# Fitting a minibinder to the exodeoxyribonuclease 7 small subunit

A phenylalanine, set among leucines on a helical surface, is the landmark of this site on the bacterial exodeoxyribonuclease 7 small subunit. A 77-residue minibinder lays its first and third helices against that surface.

Target sequence: MKFEDGLKKLENIVKTLDDGKIPLDEALNLFKEGLALTKELSKRLDEIEKKVEILIKKEDDVIEKKPFLQEE

Starting binder sequence: NKAIEILIKFGEVTIKLAEEAKELGKISKEEFDDIKDAFESAIKEAEEDADEDGIKKAKKLLKKFEKAAKLFEKILQ

Predicted complex (target, then binder):
């Protein structure tokens, strides 16, 4: 899933929840879907960050970026 | 910065949802206050870290939201 597509889905869920016209049980289900999207977006960002770290590591002879290479 | 705005709004509506659950007696006031504090703290940190890369800022916010959301999910299950 593309990061922007997931973000758009999350935005729609937020708008629906903010409207406040749905029953609490349905709102909780939408929240769970929104939470799953935030997890997927976080994973997507982690993948992007790792690719950037690999590129910088290949140029390590020129640039020292120890804090950027931290994994946790 | 659009990603950060959407995530902040998600936190805000989550607090509203927790407040509704408290009013319906599904969670206690103490549980609501814990959820509210966790989400508000995450939002404040995201707003204060203006000089960070947008990707790193979004990742930090999502990680803090994940922690706060686990509390909310466990209370409602």
């Amino acid at each position: 899933m593309k990061f922007e597509d997931g973000l758009k889905k999350l935005e729609n869920i937020v708008k629906t929840l903010d409207d406040g016209k749905i029953p609490l049980d349905e709102a909780l289900n939408l929240f769970k879907e929104g939470l799953a999207l935030t997890k997927e977006l976080s994973k997507r960002l982690d993948e992007i960050e790792k690719k950037v770290e690999i590129l910088i590591k290949k140029e390590d002879d020129v640039i020292e970026k120890k804090p950027f290479l931290q994994e946790e | 910065n659009k990603a950060i705005e959407i995530l902040i709004k998600f936190g805000e509506v989550t607090i509203k949802l927790a407040e509704e659950a408290k009013e319906l007696g599904k969670i206690s006031k103490e549980e609501f206050d814990d959820i509210k504090d966790a989400f508000e703290s995450a939002i404040k940190e995201a707003e204060e870290d203006a000089d960070e890369d947008g990707i790193k800022k979004a990742k930090k916010l999502l990680k803090k939201f994940e922690k706060a959301a686990k509390l909310f999910e466990k209370i409602l299950q």

All structures and outcomes here come from computation, with no assay behind them. Each trial makes replacements in the working design, the best binder so far, and is judged against it.

## The hydrophobic face

Trial 1 makes Leu62→Phe in the binder's third helix, where the leucine rests against target Thr38, Leu41 and Ser42. With this replacement, the binder is predicted to grip more tightly. The ring keeps those neighbours and also reaches target Leu45, so it probably covers the nonpolar surface more fully. Phe62 is kept.

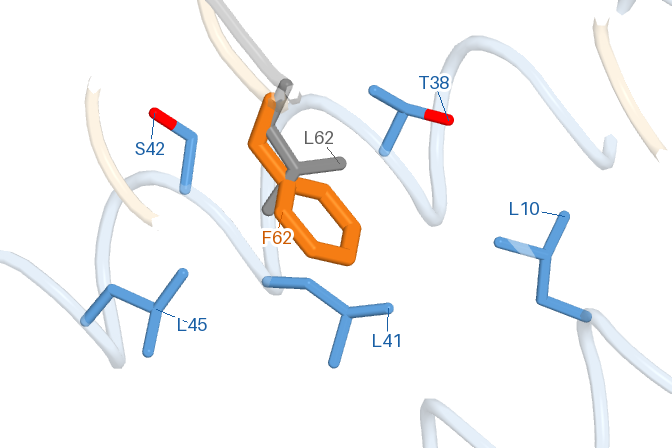
Leu62→Phe, with the old side chain gray, the new one orange, and target Leu10, Thr38, Leu41, Ser42 and Leu45 blue. In every panel, a dashed line is a polar contact in that particular model; the description keeps to bonds found in a majority of the models.

Trial 2 makes Leu17→Ala in the first helix, at a side chain touching target Leu24, Ala27, Leu28 and Phe31. The predicted effect is a looser hold. No reliable bound arrangement emerges, but alanine is presumably too short to span this hydrophobic cluster. The leucine stays.

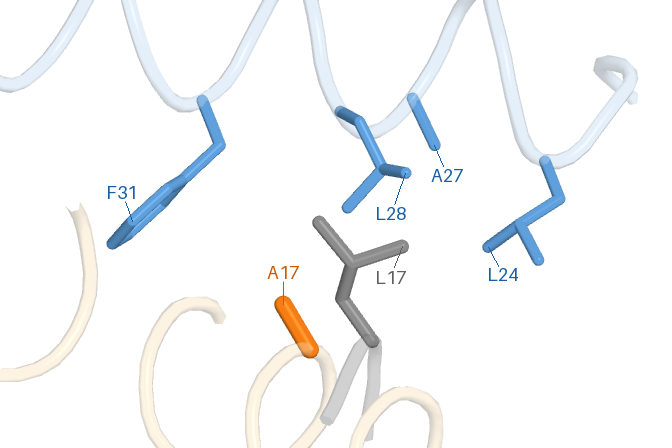
Binder Leu17→Ala beside target Leu24, Ala27, Leu28 and Phe31.

## The charged borders

Trial 3 makes Lys2→Arg at the start of the first helix, where the working design's lysine only grazes target Glu11. Computed affinity goes up. Arginine forms a salt bridge with Glu11, plausibly because its long side chain and broad charged tip meet the carboxylate more easily. Arg2 is carried forward.

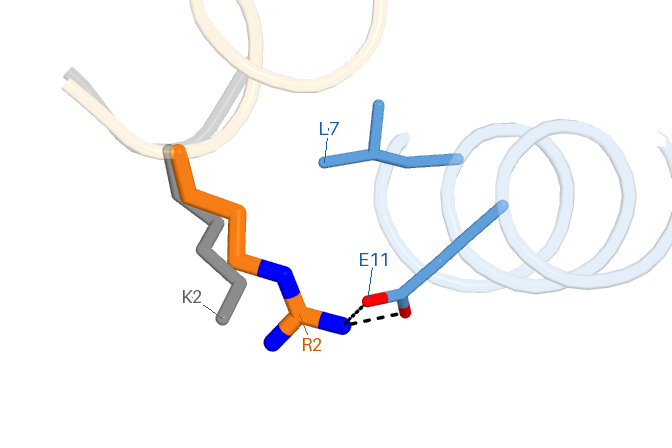
Lys2→Arg beside target Leu7 and Glu11.

Trial 4 makes Val13→Asn midway along the first helix, against target Val14, Leu17 and Asp18. The modelled complex suggests that this loosens binding. Asparagine loses the Val14 contact, and binder Lys16 loses its salt bridge to Asp18. A polar amide seems poorly suited to this largely nonpolar spot, and valine remains.

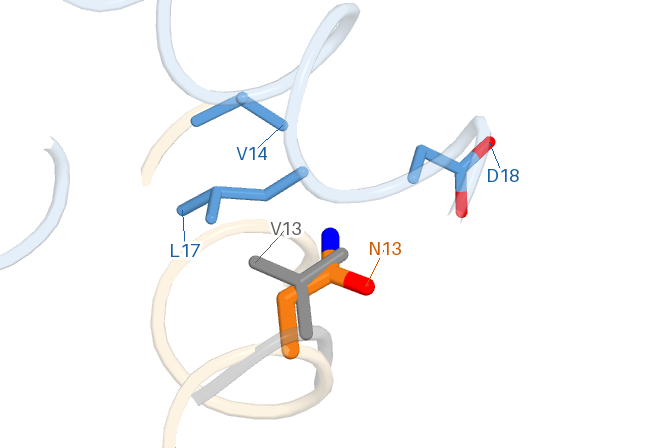
Val13→Asn beside target Val14, Leu17 and Asp18.

Trial 5 makes Glu66→Asn in the third helix, where glutamate lies against target Lys39. This variant is expected to bind worse. Asparagine still touches Lys39 and adds a hydrogen bond to target Thr38, but that may not repay the loss of a negative charge beside the lysine. Glu66 stays.

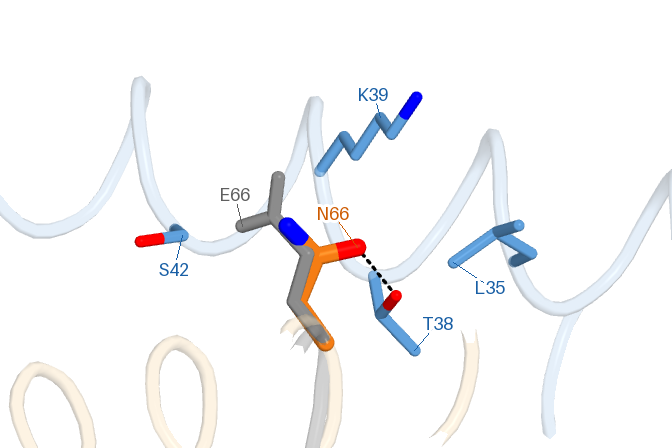
Glu66→Asn beside target Leu35, Thr38, Lys39 and Ser42.

## Around target Phe31 and along the first helix

Trial 6 combines Glu20→Ala in the first helix with Phe72→Leu in the third. The glutamate brushes target Leu24, while the phenylalanine sits against target Leu28 and Phe31. Once both are replaced, the binder is predicted to grip far more loosely, and it cannot be placed on the target with confidence. Lost aromatic packing is a plausible cause, although the two effects cannot be separated. Neither replacement is kept.

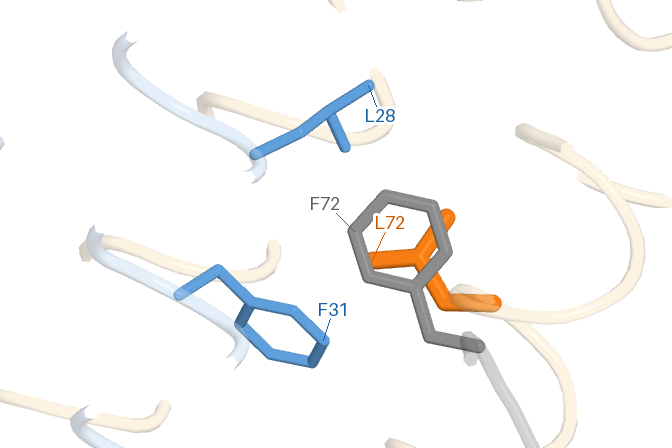
Phe72→Leu beside target Leu28 and Phe31.

Trial 7 combines Ile6→Thr and Phe10→Tyr in the first helix. The isoleucine touches target Leu7, Leu10 and Glu11, and the phenylalanine touches target Leu10, Val14, Phe31 and Gly34. Predicted affinity rises sharply. Both new residues keep those neighbours, while Thr6 hydrogen-bonds to Glu11 and Tyr10 to the backbone of target Phe31 and Leu35. Adding hydroxyl groups that find partners while preserving packing probably explains the gain, though neither replacement can be credited alone. Both enter the working design.

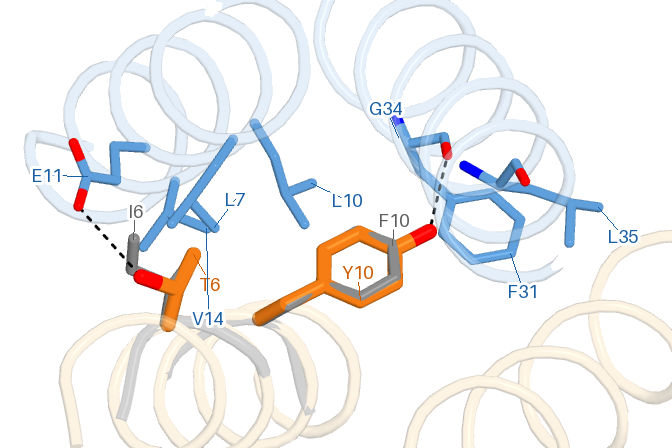
Ile6→Thr and Phe10→Tyr among target Leu7, Leu10, Glu11, Val14, Phe31, Gly34 and Leu35.

Trial 8 makes Glu12→Lys at a first-helix position with no lasting target contact. The model suggests that this weakens binding. Lysine finds no steady partner on the target either, so contacts do not explain the result. Glu12 is retained.

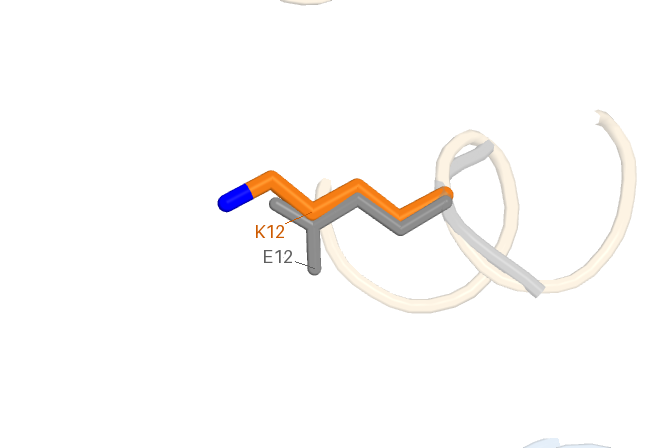
Glu12→Lys, with no target residue near enough to be drawn.

## The flank by target Lys39 and the corner by target Phe3

Trial 9 combines Glu66→Asn and Ala69→Gly in the third helix. The glutamate adjoins target Lys39, and the alanine meets target Phe31 and Leu35. The variant is predicted to bind less well. Asn66 hydrogen-bonds to target Thr38 and the Leu35 backbone, while Gly69 scarcely reaches the alanine's partners. Lost charge or lost packing could contribute, and the pair is set aside.

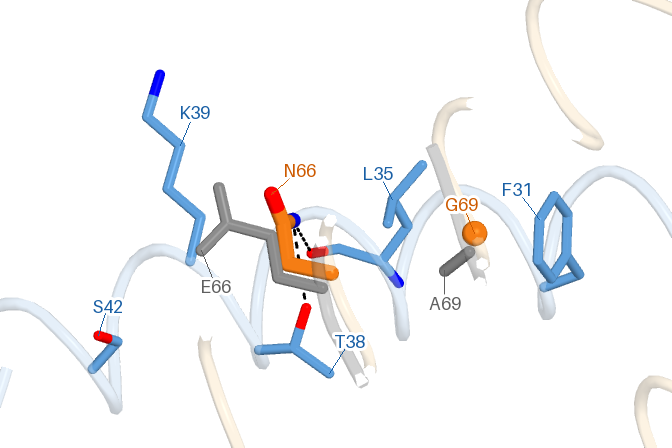
Glu66→Asn and Ala69→Gly beside target Phe31, Leu35, Thr38, Lys39 and Ser42.

Trial 10 makes Ala3→Leu in the first helix, where alanine nestles against target Phe3 and Leu7. With leucine in place, the computed grip is much looser. Despite its size, leucine only skims target Phe3, Leu7 and Leu45, and binder Phe62 loses its own contact with Phe3. The corner apparently favours a small side chain, and Ala3 stays.

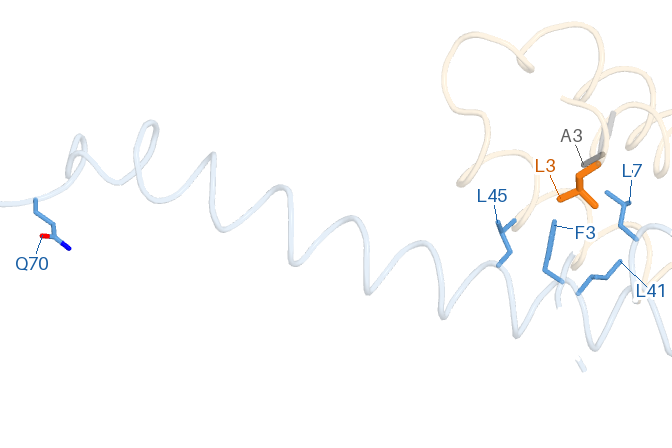
Ala3→Leu near target Phe3, Leu7, Leu41 and Leu45.

Trial 11 makes Glu66→Asn alone, again beside target Lys39 but now with binder Thr6 and Tyr10 present. The predicted effect is a far weaker hold. Asparagine once more hydrogen-bonds to target Thr38 and the Leu35 backbone, suggesting that these bonds are worth less here than the negative charge. The contacts do not show why the penalty exceeds that in trial 9. The working design is unchanged.

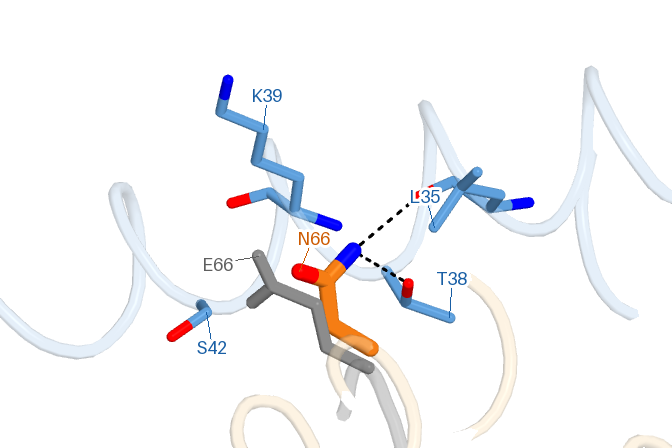
Glu66→Asn near target Leu35, Thr38, Lys39 and Ser42.

Trial 12 combines Val13→Asn and Glu66→Gln. The valine now touches target Leu17 and Asp18, and the glutamate touches target Lys39. Modelled affinity falls steeply. Asn13 keeps only Leu17, the salt bridge from binder Lys16 to Asp18 disappears again, and Gln66 stays against Lys39 without a charge. Both replacements resemble earlier unfavourable ones, so either may contribute. Neither is adopted.

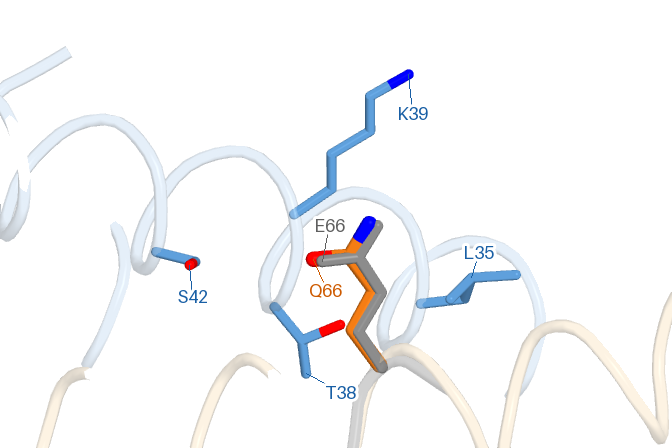
Glu66→Gln beside target Leu35, Thr38, Lys39 and Ser42.

## Along the third helix and beside target Leu24

Trial 13 makes Glu73→Lys late in the third helix, where glutamate leans on target Leu35. The modelled complex points to looser binding. Lysine keeps the same contact, so packing offers no explanation, although a positive charge may be unwelcome near target Lys32. Glu73 remains.

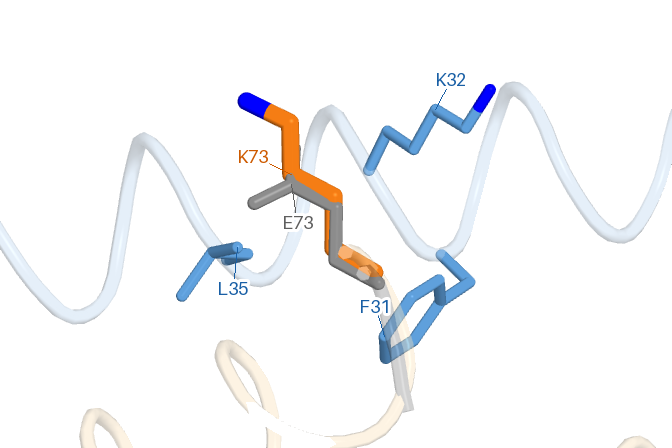
Glu73→Lys beside target Phe31, Lys32 and Leu35.

Trial 14 makes Ala58→Lys early in the third helix, where alanine just reaches target Leu45. This variant is expected to bind better. Lysine makes only glancing contact with Leu45 and with Leu69 in the target's tail, which leaves the gain unexplained. Lys58 is kept.

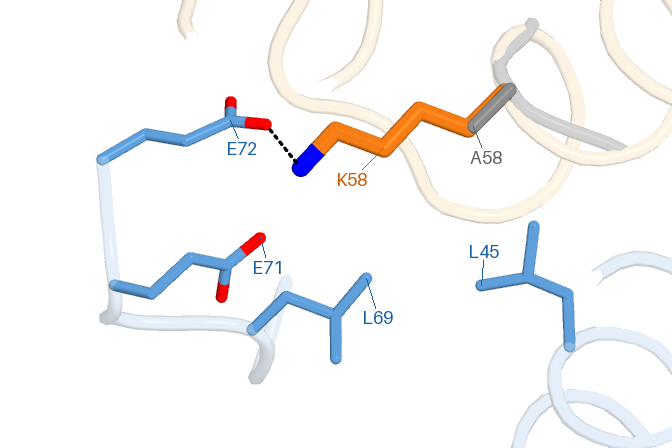
Ala58→Lys near target Leu45, Leu69, Glu71 and Glu72.

Trial 15 makes Ala21→Leu in the first helix, where alanine lightly touches target Leu24. The binder is predicted to grip about as tightly as the working design does. The new leucine settles against target Leu24 and Leu28, but binder Leu17 and Leu24 lose contact with the former, and binder Phe72 with the latter. Packing seems merely to be redistributed, and Ala21 stays.

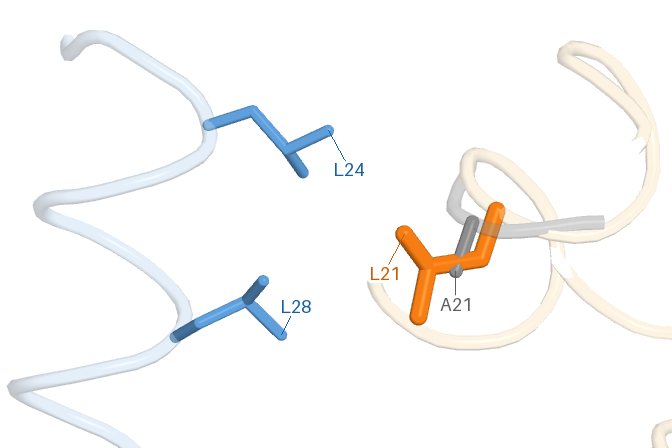
Ala21→Leu beside target Leu24 and Leu28.

Trial 16 makes Ala69→Gly alone, at the third-helix methyl group that meets target Phe31 and Leu35. The computed hold is neither clearly tighter nor looser. Glycine hardly touches either residue, suggesting that the methyl group contributes little. Ala69 is retained.

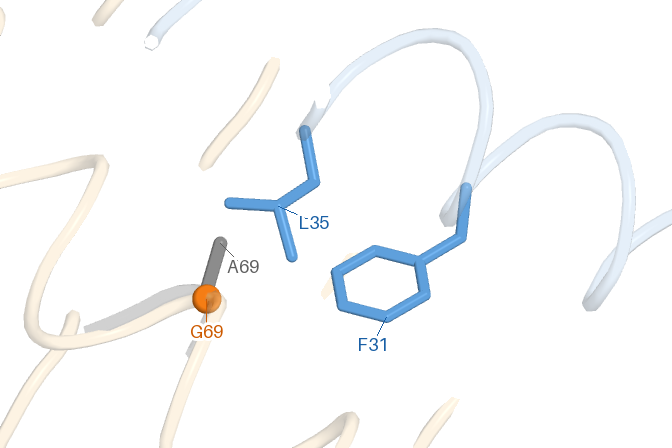
Ala69→Gly beside target Phe31 and Leu35.

## The whole interface

The best design overall carries Lys2→Arg, Ile6→Thr, Phe10→Tyr, Ala58→Lys and Leu62→Phe. It is predicted to bind far better than the starting design, with a confidently modelled interface.

Final binder sequence: NRAIETLIKYGEVTIKLAEEAKELGKISKEEFDDIKDAFESAIKEAEEDADEDGIKKKKKLFKKFEKAAKLFEKILQ

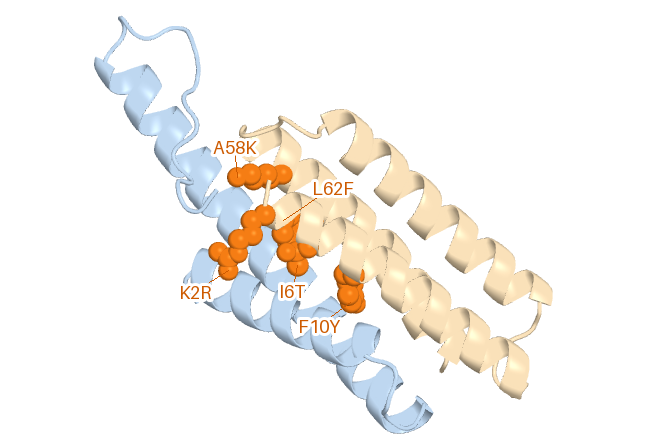
The final complex, with the target pale blue, the binder pale orange and the side chains that differ from the start as orange spheres.

The predictions favour a binder that covers the target's nonpolar face with large side chains: Tyr10, Leu17 and Phe72 around target Phe31, and Phe62 against target Leu41 and Leu45. Thr6 and Tyr10 are favoured as a pair, although only the tyrosine's hydrogen bonds persist in the final model. At the borders, the predictions favour complementary charge, with Arg2 bridging to target Glu4 and Glu11, and Glu66 beside target Lys39. Binder Lys59, never varied, bridges to target Asp46 and Glu49, while Lys58 helps for no evident structural reason.

On the binder, position 3 appears to need a small side chain and position 13 a nonpolar one, whereas leucine at 21 and glycine at 69 make little difference. The predictions argue against shortening Leu17 to alanine, trimming Glu20 and Phe72 together, reversing the charge of Glu12 or Glu73, and exchanging Glu66 for a neutral amide, even one that makes new hydrogen bonds.